# Side-chain swaps in a minibinder against a salmonid C-type lectin domain

The target is a C-type lectin domain-containing protein from Salmonidae.

Target sequence: EEQLHWAPHHCSESKTWEKALEHCRKHYTDLTSLLSENEQLLVQRMMNSKRAQTDHVWTGLRFFGGFWMWVNGDPLEYQAWTGGRLPHCPAQHLRCGTLAREGKLWGTRDCEEMRNFLCYK

Starting binder: MTEEERRERDTKLFIAALRFVDRQMDAHERGEPPVPEEELDPEDRALYREFKENGGRAGPKLLRLLRRR

Predicted complex (target, then binder):
């Protein structure tokens, strides 16, 4: 029996983070969370099969109430931030998180930027 | 209200809460007084108060609304 616990989908349209959230929740389940290195590897394999238009894609990472969180409610335990540290000093206005296509590292960007994004089903 | 309309409304409520919390952080950075919660619609205000009551973390109700639809 096949069991699909998590099915990432790369959306080739570019949207602000908020519009990407709306799209994922309308057509899929939510913006993607990344809970382990293995999940991140699966996302990389999927993204490598798609045309790249932006160097970072939106994920479900969002700074809220002084803390980073996955907007789908998954626990933020696995972390792969660029530089190896949770972003807490630089760029207080950079409140939306991304996954880099190269290097599989997480970044922060202004939520108003237009980027490709990852939903899951 | 349809399930699709409910999901869209719940998402808009969440986005409003994110923006309000951002405004609070921005005001704090500038040394200004807190933005009144009364500027939120009643539904957004209730949702934000649930966050505050749970130590600034999303409550189970909010997480279910945002995570699943």
């Amino acid at each position: 029996e096949e069991q699909l616990h998590w099915a990432p989908h790369h959306c080739s349209e570019s949207k602000t983070w908020e519009k990407a959230l709306e799209h994922c929740r309308k057509h899929y389940t939510d913006l993607t969370s990344l809970l382990s290195e293995n999940e991140q590897l699966l996302v990389q394999r999927m993204m490598n099969s798609k045309r790249a238009q932006t160097d970072h894609v939106w994920t479900g990472l969002r700074f809220f109430g002084g803390f980073w969180m996955w907007v789908n409610g998954d626990p933020l335990e696995y972390q792969a931030w660029t530089g190896g540290r949770l972003p807490h000093c630089p760029a207080q206005h950079l409140r939306c998180g991304t996954l880099a296509r190269e290097g599989k590292l997480w970044g922060t960007r202004d939520c108003e930027e237009m980027r490709n994004f990852l939903c899951y089903k | 209200m349809t399930e699709e309309e409910r999901r869209e409304r719940d998402t808009k409520l969440f986005i409003a809460a994110l923006r309000f919390v951002d405004r609070q952080m921005d005001a704090h950075e500038r040394g200004e007084p807190p933005v009144p919660e009364e500027e939120l619609d009643p539904e957004d205000r209730a949702l934000y108060r649930e966050f505050k009551e749970n130590g600034g973390r999303a409550g189970p109700k909010l997480l279910r609304l945002l995570r699943r639809r």

All structures here are predicted, and every verdict on binding is computed from them rather than measured.

## The first binder helix and the patch around target F64

Round 1 makes the swap T11->R in the binder's first helix, where threonine rests against target L21, E22 and R25. The variant ranks far worse than the starting design, which remains the template. It cannot be placed reliably on the target, so no contacts are available to explain the drop.

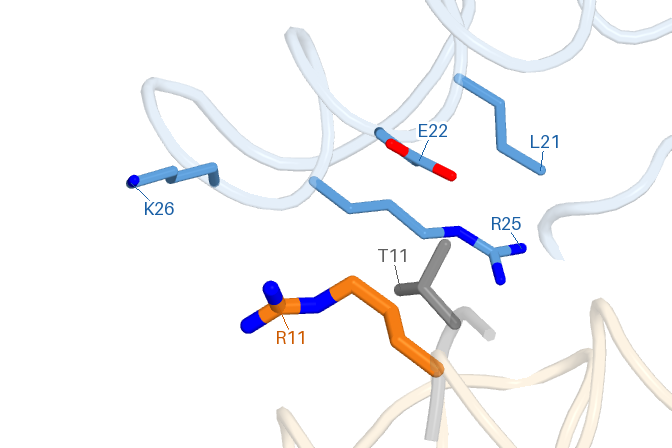
T11->R beside target L21, E22, R25 and K26, with the old side chain gray, the new one orange and target residues blue. The close-ups each come from a single predicted structure, whose polar contacts are dashed; the text goes by what most predictions agree on, which may be fewer bonds.

Round 2 tries A17->M on the same helix, replacing an alanine that only grazes target F64. The calculation favors the swap, and it enters the template. Methionine lies against the F64 ring, so its longer nonpolar side chain probably fills space that alanine leaves open.

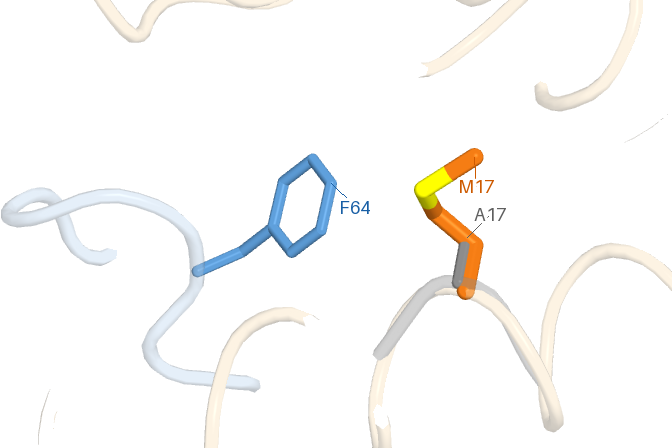
A17->M with target F64.

Round 3 combines F14->Y and F51->M. Binder F14 contacts target L21, M69 and V71, while F51, in the second helix, meets target F64 and G65. This design is less likely to bind, by the model, and is set aside. Y14 keeps the same partners, but M51 retains only F64. The cost could come from a hydroxyl in a nonpolar patch or from the lost ring at position 51.

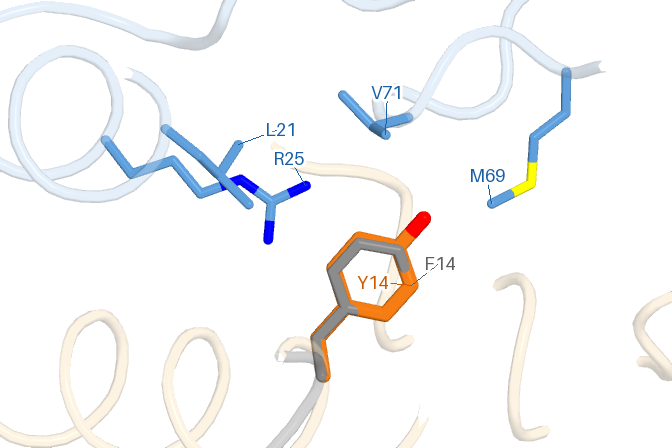
F14->Y among target L21, R25, M69 and V71.

Round 4 pairs R7->K with L18->R. Binder R7 hydrogen-bonds to the target backbone at R25 and Y28, and L18 sits against target W17, R62 and F64. The pair ranks worse than the template. K7 preserves the hydrogen bonds, while R18 forms a salt bridge with target E18 but leaves W17 and lies near the positive R62. Binder F14 also trades target M69 for W17. Charge at position 18 is a plausible cause, though it is not isolated.

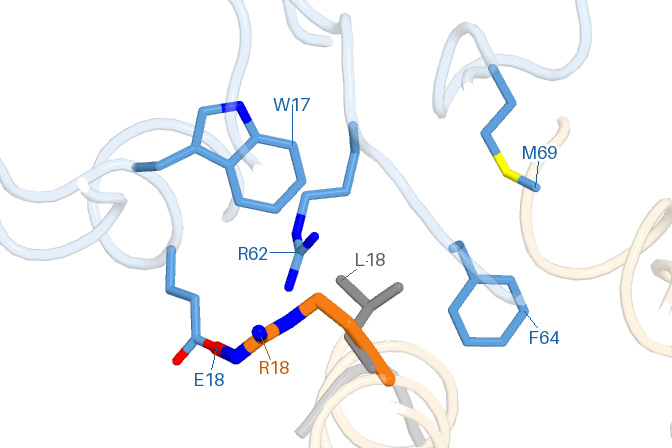
L18->R with target W17, E18, R62, F64 and M69.

Round 5 introduces T11->Y, at the site facing target L21, E22 and R25, and V21->Q, at a valine touching target F64. The calculation strongly disfavors the result. Y11 hydrogen-bonds to the backbone of target E18 and Q21 contacts target F64 and G65, but binder R7 loses its bonds to the target backbone. The bulky tyrosine may disturb the helix's seating, or glutamine may be too polar beside F64.

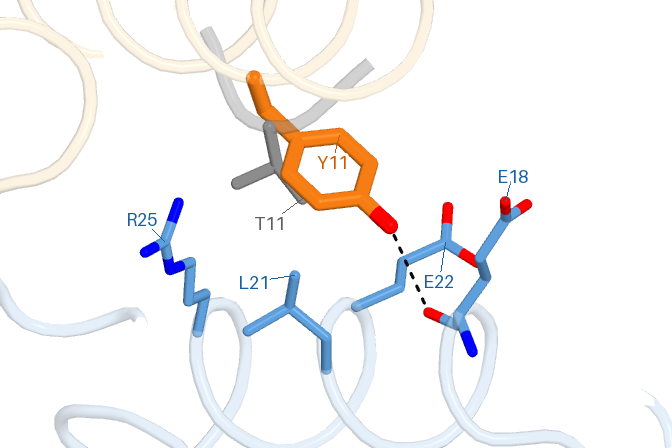
T11->Y with target E18, L21, E22 and R25.

Round 6 applies T11->R together with F51->Y. The threonine contacts target L21, E22 and R25, and the phenylalanine target F64 and G65. By the model, this design is more likely to bind, and both swaps are carried forward. R11 lies along target E22, R25 and K26. Y51 has no persistent partner, but the following binder loop engages, with a backbone hydrogen bond from G59 to target G65 and P60 against target F67. Binder F14 lets go of target M69 and V71. Given round 1, the effect of R11 appears to depend on its setting, which now includes M17 and Y51.

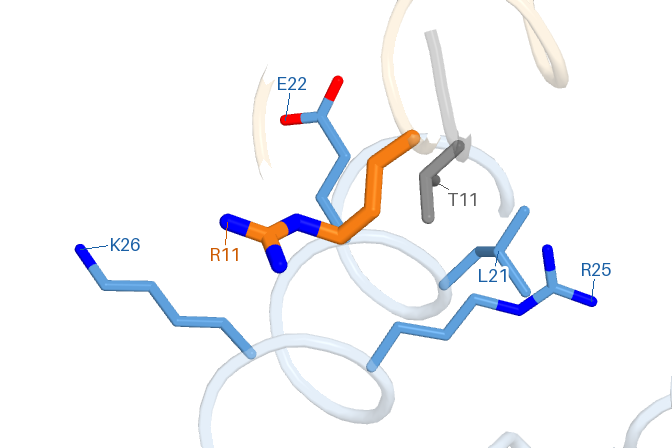
T11->R alongside target L21, E22, R25 and K26.

## The binder's C-terminal segment and the interface rim

Round 7 tests L62->K in the third helix, where leucine leans on target F64. The design ranks far worse, so leucine stays. Lysine finds no lasting contact, the binder shifts, and its loop loses hold of target G65 and F67. A charged side chain is probably a poor replacement for nonpolar cover on the F64 ring.

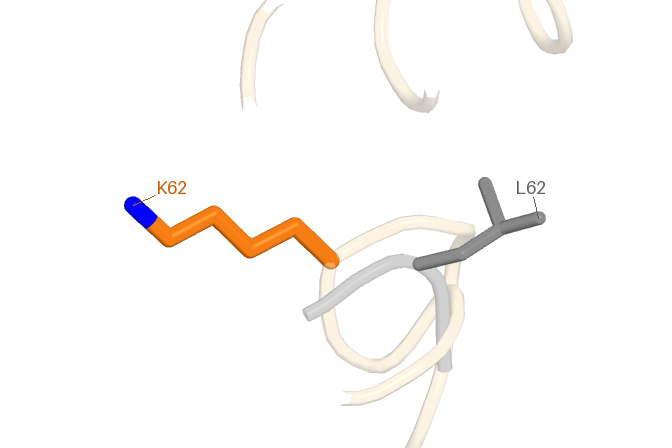
L62->K with the old binder laid onto the new pose and no target residue near enough to draw.

Round 8 makes D44->L, at a second-helix position without a regular target partner, and L66->R, at a tail residue touching target F64. Favored by the calculation, this design becomes the template. L44 also lacks a partner, while R66 rests on target N72 and hydrogen-bonds to its backbone. The pose shifts, giving up the loop contacts of binder G59 and P60 but bringing F14, M17 and D22 against target V71, F64 and R95, respectively. Better seating of the first helix may explain the gain, which cannot be assigned to either swap alone.

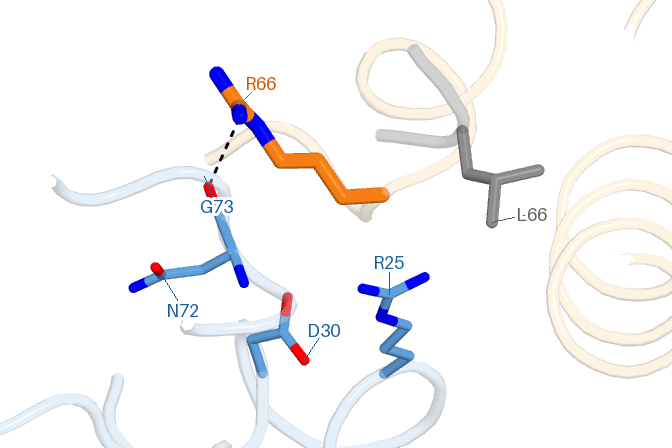
L66->R near target R25, D30, N72 and G73, with the old binder laid onto the new pose.

In round 9, K12->L replaces a lysine that forms a salt bridge with target E22 but also lies near the positive target K19. The variant is less likely to bind, by the model. Leucine only brushes E22, which suggests that the salt bridge is worth more than relief from the neighboring like charge.

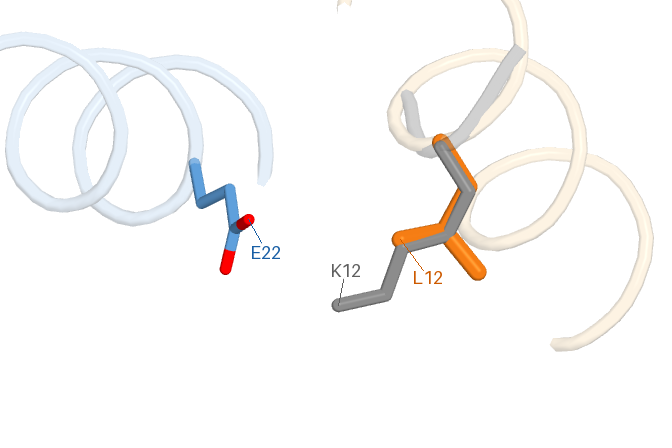
K12->L with target E22.

Round 10 joins L62->H to R69->W. Binder L62 covers target F64, and the terminal R69 hydrogen-bonds to the backbone of target H5. The ranking is far worse. Neither new residue holds a target contact, and the pose moves, separating binder A58 from F64. As in round 7, losing the leucine may be responsible, although the terminal swap could contribute.

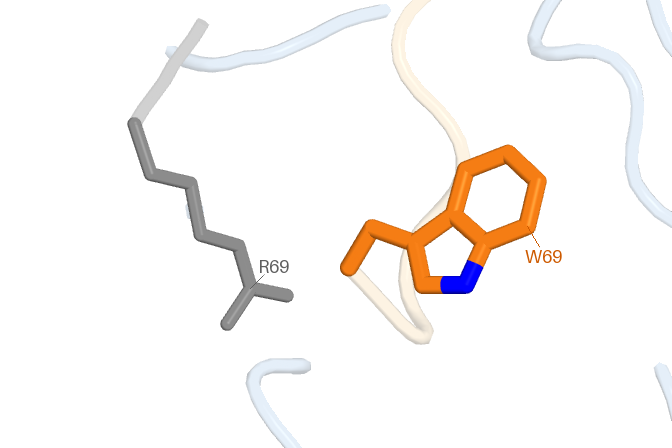
R69->W with the old binder laid onto the new pose and no target residue within drawing range.

## The surface around target R62, F64 and R95

Round 11 makes L18->K and D22->G. The leucine contacts target W17, R62 and F64, and the aspartate forms salt bridges with target R62 and R95. The calculation heavily disfavors the pair and yields no dependable placement. Adding positive charge while removing an acid beside these arginines is a likely liability, and glycine may also destabilize the helix.

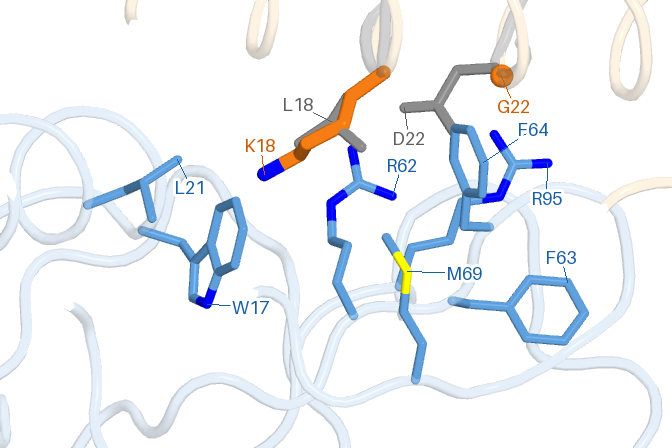
L18->K and D22->G laid onto the template's pose, near target W17, R62, F64 and R95.

Round 12 tries E4->D, at a residue just reaching target K26, and M25->E, at one lying against target F63, G65 and R95. This variant is far less likely to bind, by the model. D4 has no regular partner, E25 scarcely reaches R95, and binder E29 loses its salt bridge to that arginine. Lost methionine packing seems the likelier cause, perhaps compounded by crowding of acids on the helix.

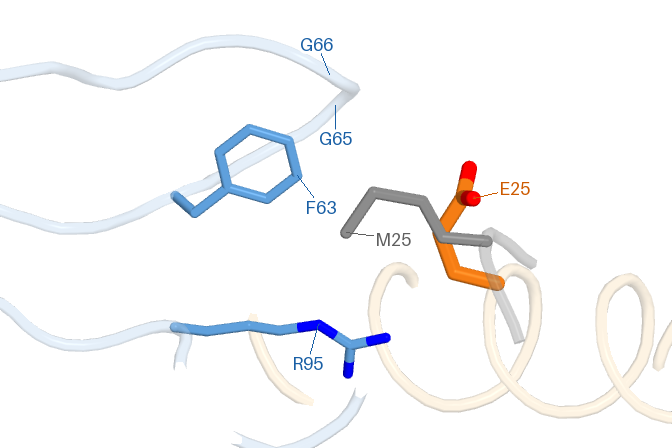
M25->E with target F63, G65, G66 and R95.

Round 13 combines F14->N and D22->E. In this template F14 touches target L21, R25 and V71, while D22 pairs with target R62 and R95. The design ranks far worse, and its position on the target is too uncertain to show contacts. Asparagine removes a large nonpolar surface, and glutamate keeps the charge but alters its reach; either could matter.

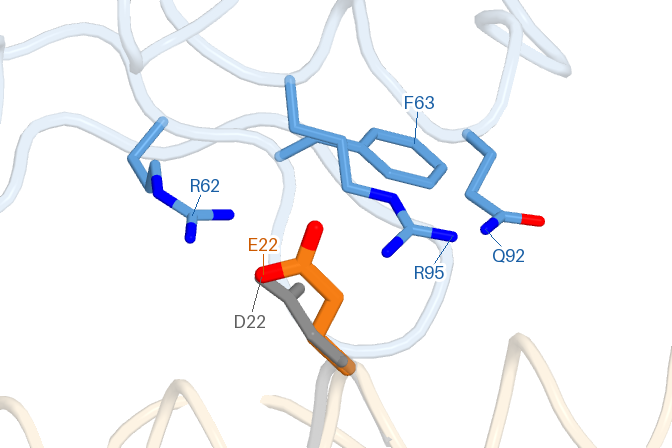
D22->E laid onto the template's pose, near target R62, F63, Q92 and R95.

Round 14 makes Y51->F, where tyrosine now touches target F64 and G65. The ranking is essentially unchanged, and the template keeps Y51. Phenylalanine makes the same contacts, so the hydroxyl appears dispensable in this setting, even with binder R11 present.

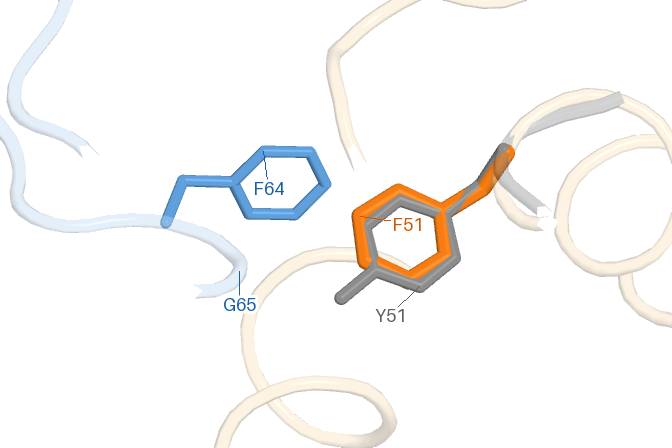
Y51->F with target F64 and G65.

Round 15 pairs M17->T with R67->E. The methionine sits on target F64, and the arginine skims target R25, K26, Y28 and T29. The calculation has no clear preference, and neither swap is adopted. T17 only grazes F64, E67 has no stable contact, and binder R66 gains target R25. M17 may matter less here than in round 2, or the swaps may offset each other.

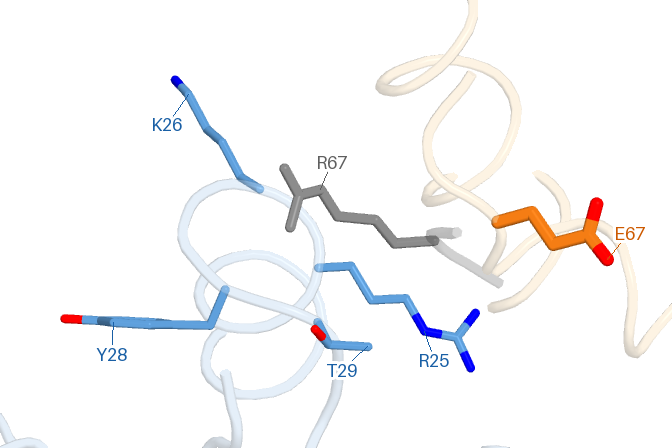
R67->E near target R25, K26, Y28 and T29.

Round 16 tests L18->A alone, at the site bounded by target W17, R62 and F64. By the model, binding becomes far less likely, and no reliable pose emerges. Since alanine suits helices and adds no charge, the result points to a need for leucine's nonpolar bulk, consistent with rounds 4 and 11.

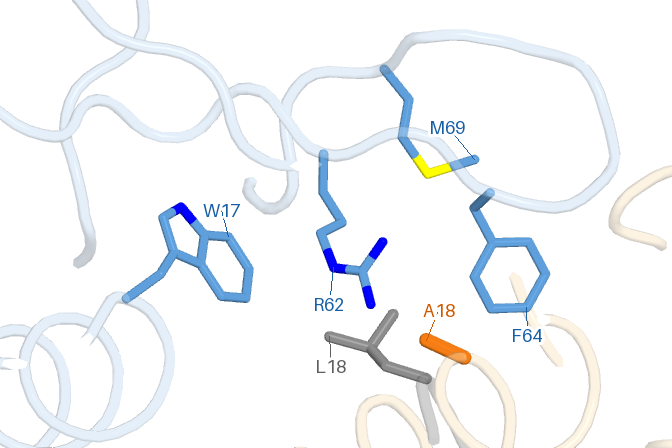
L18->A with target W17, R62, F64 and M69.

## The target helix from E18 to K26 and the F64 region

Round 17 makes I15->A and A58->Q. The isoleucine lies against target E18, L21 and E22, and the loop alanine against target F64. The pair is strongly disfavored by the calculation. A15 retains only E18, Q58 has no settled contact, and binder L62 leaves F64. Reduced packing on the target helix and a poor fit for glutamine are both possible explanations.

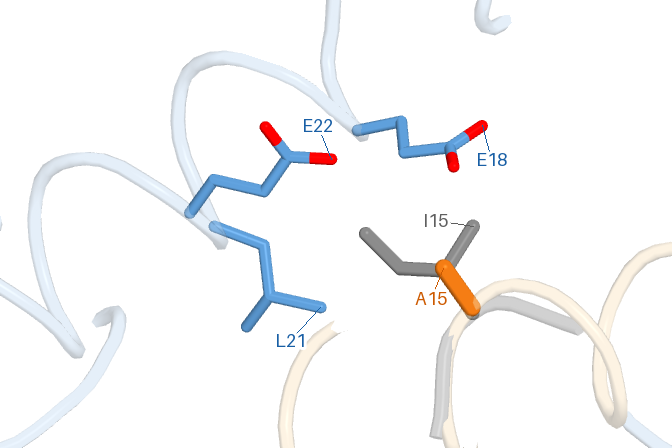
I15->A with target E18, L21 and E22.

Round 18 brings R11->N, at the arginine spanning target E22, R25 and K26, and G56->H, at a loop glycine lightly touching target F64, G65 and F67. The variant ranks worse. N11 hydrogen-bonds to R25 but no longer reaches E22 or K26, and H56 stays marginal. The pose shifts, and binder E29 loses its salt bridge with target R95. The shorter side chain may cover too little of the helix, or the loop may need glycine's flexibility.

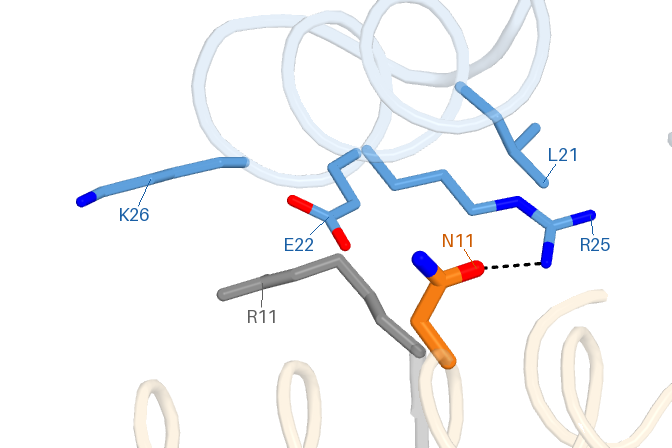
R11->N with target L21, E22, R25 and K26.

Round 19 combines R19->K, at an arginine that forms a salt bridge with target E18, and V21->M, at the valine on target F64. The design is far less likely to bind, by the model. Both new residues keep those interactions, so their own contacts do not explain the drop. Elsewhere, binder R11 and Y51 lose target E22 and G65, respectively, and the tail makes new hydrogen bonds, hinting that side-chain shape here affects the wider fit.

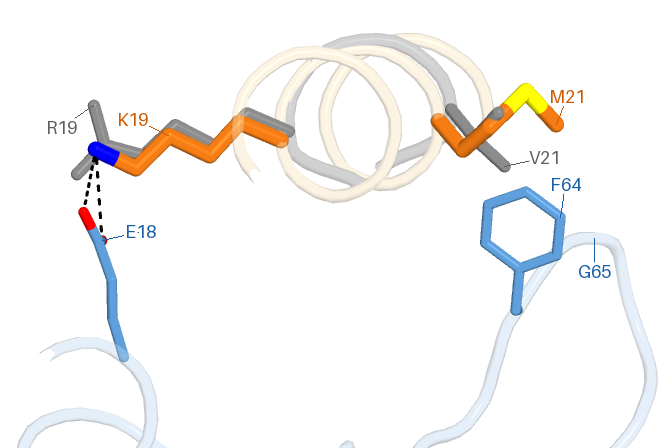
V21->M and R19->K with target E18, F64 and G65.

## The interface as a whole

The best design is the template from round 8, which carries T11->R, A17->M, D44->L, F51->Y and L66->R. It ranks far better than the start, and its interface is predicted with confidence.

Final binder: MTEEERRERDRKLFIAMLRFVDRQMDAHERGEPPVPEEELDPELRALYREYKENGGRAGPKLLRLRRRR

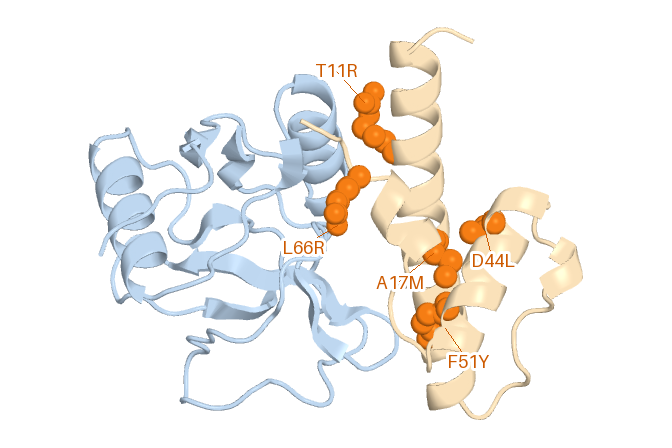
The final complex, with the target pale blue, the binder pale orange and side chains that differ from the start as orange spheres.

The predictions favor a binder helix with a substantial nonpolar face: F14 and I15 on target L21, L18 against target W17, R62 and F64, and M25 on target F63. They also favor surrounding target F64 with binder M17, V21, A58, L62 and either phenylalanine or tyrosine at position 51. The evidence is clearest for L18 and L62, where single swaps cause large losses; most other positions are judged from paired swaps.

Around this core, the preferred designs match the target's charges. Binder D22, D26 and E29 face the basic patch of target R62 and R95, while binder K12 and R19 pair with target E22 and E18. Arginines at binder positions 11 and 66 suit the final pose, though R11 depends on context.

The predictions argue against shrinking the nonpolar core, putting charge at binder positions 18, 25 or 62, or removing the K12 salt bridge. Even swaps that keep their local contacts, such as R19->K with V21->M, can sharply reduce the predicted likelihood of binding.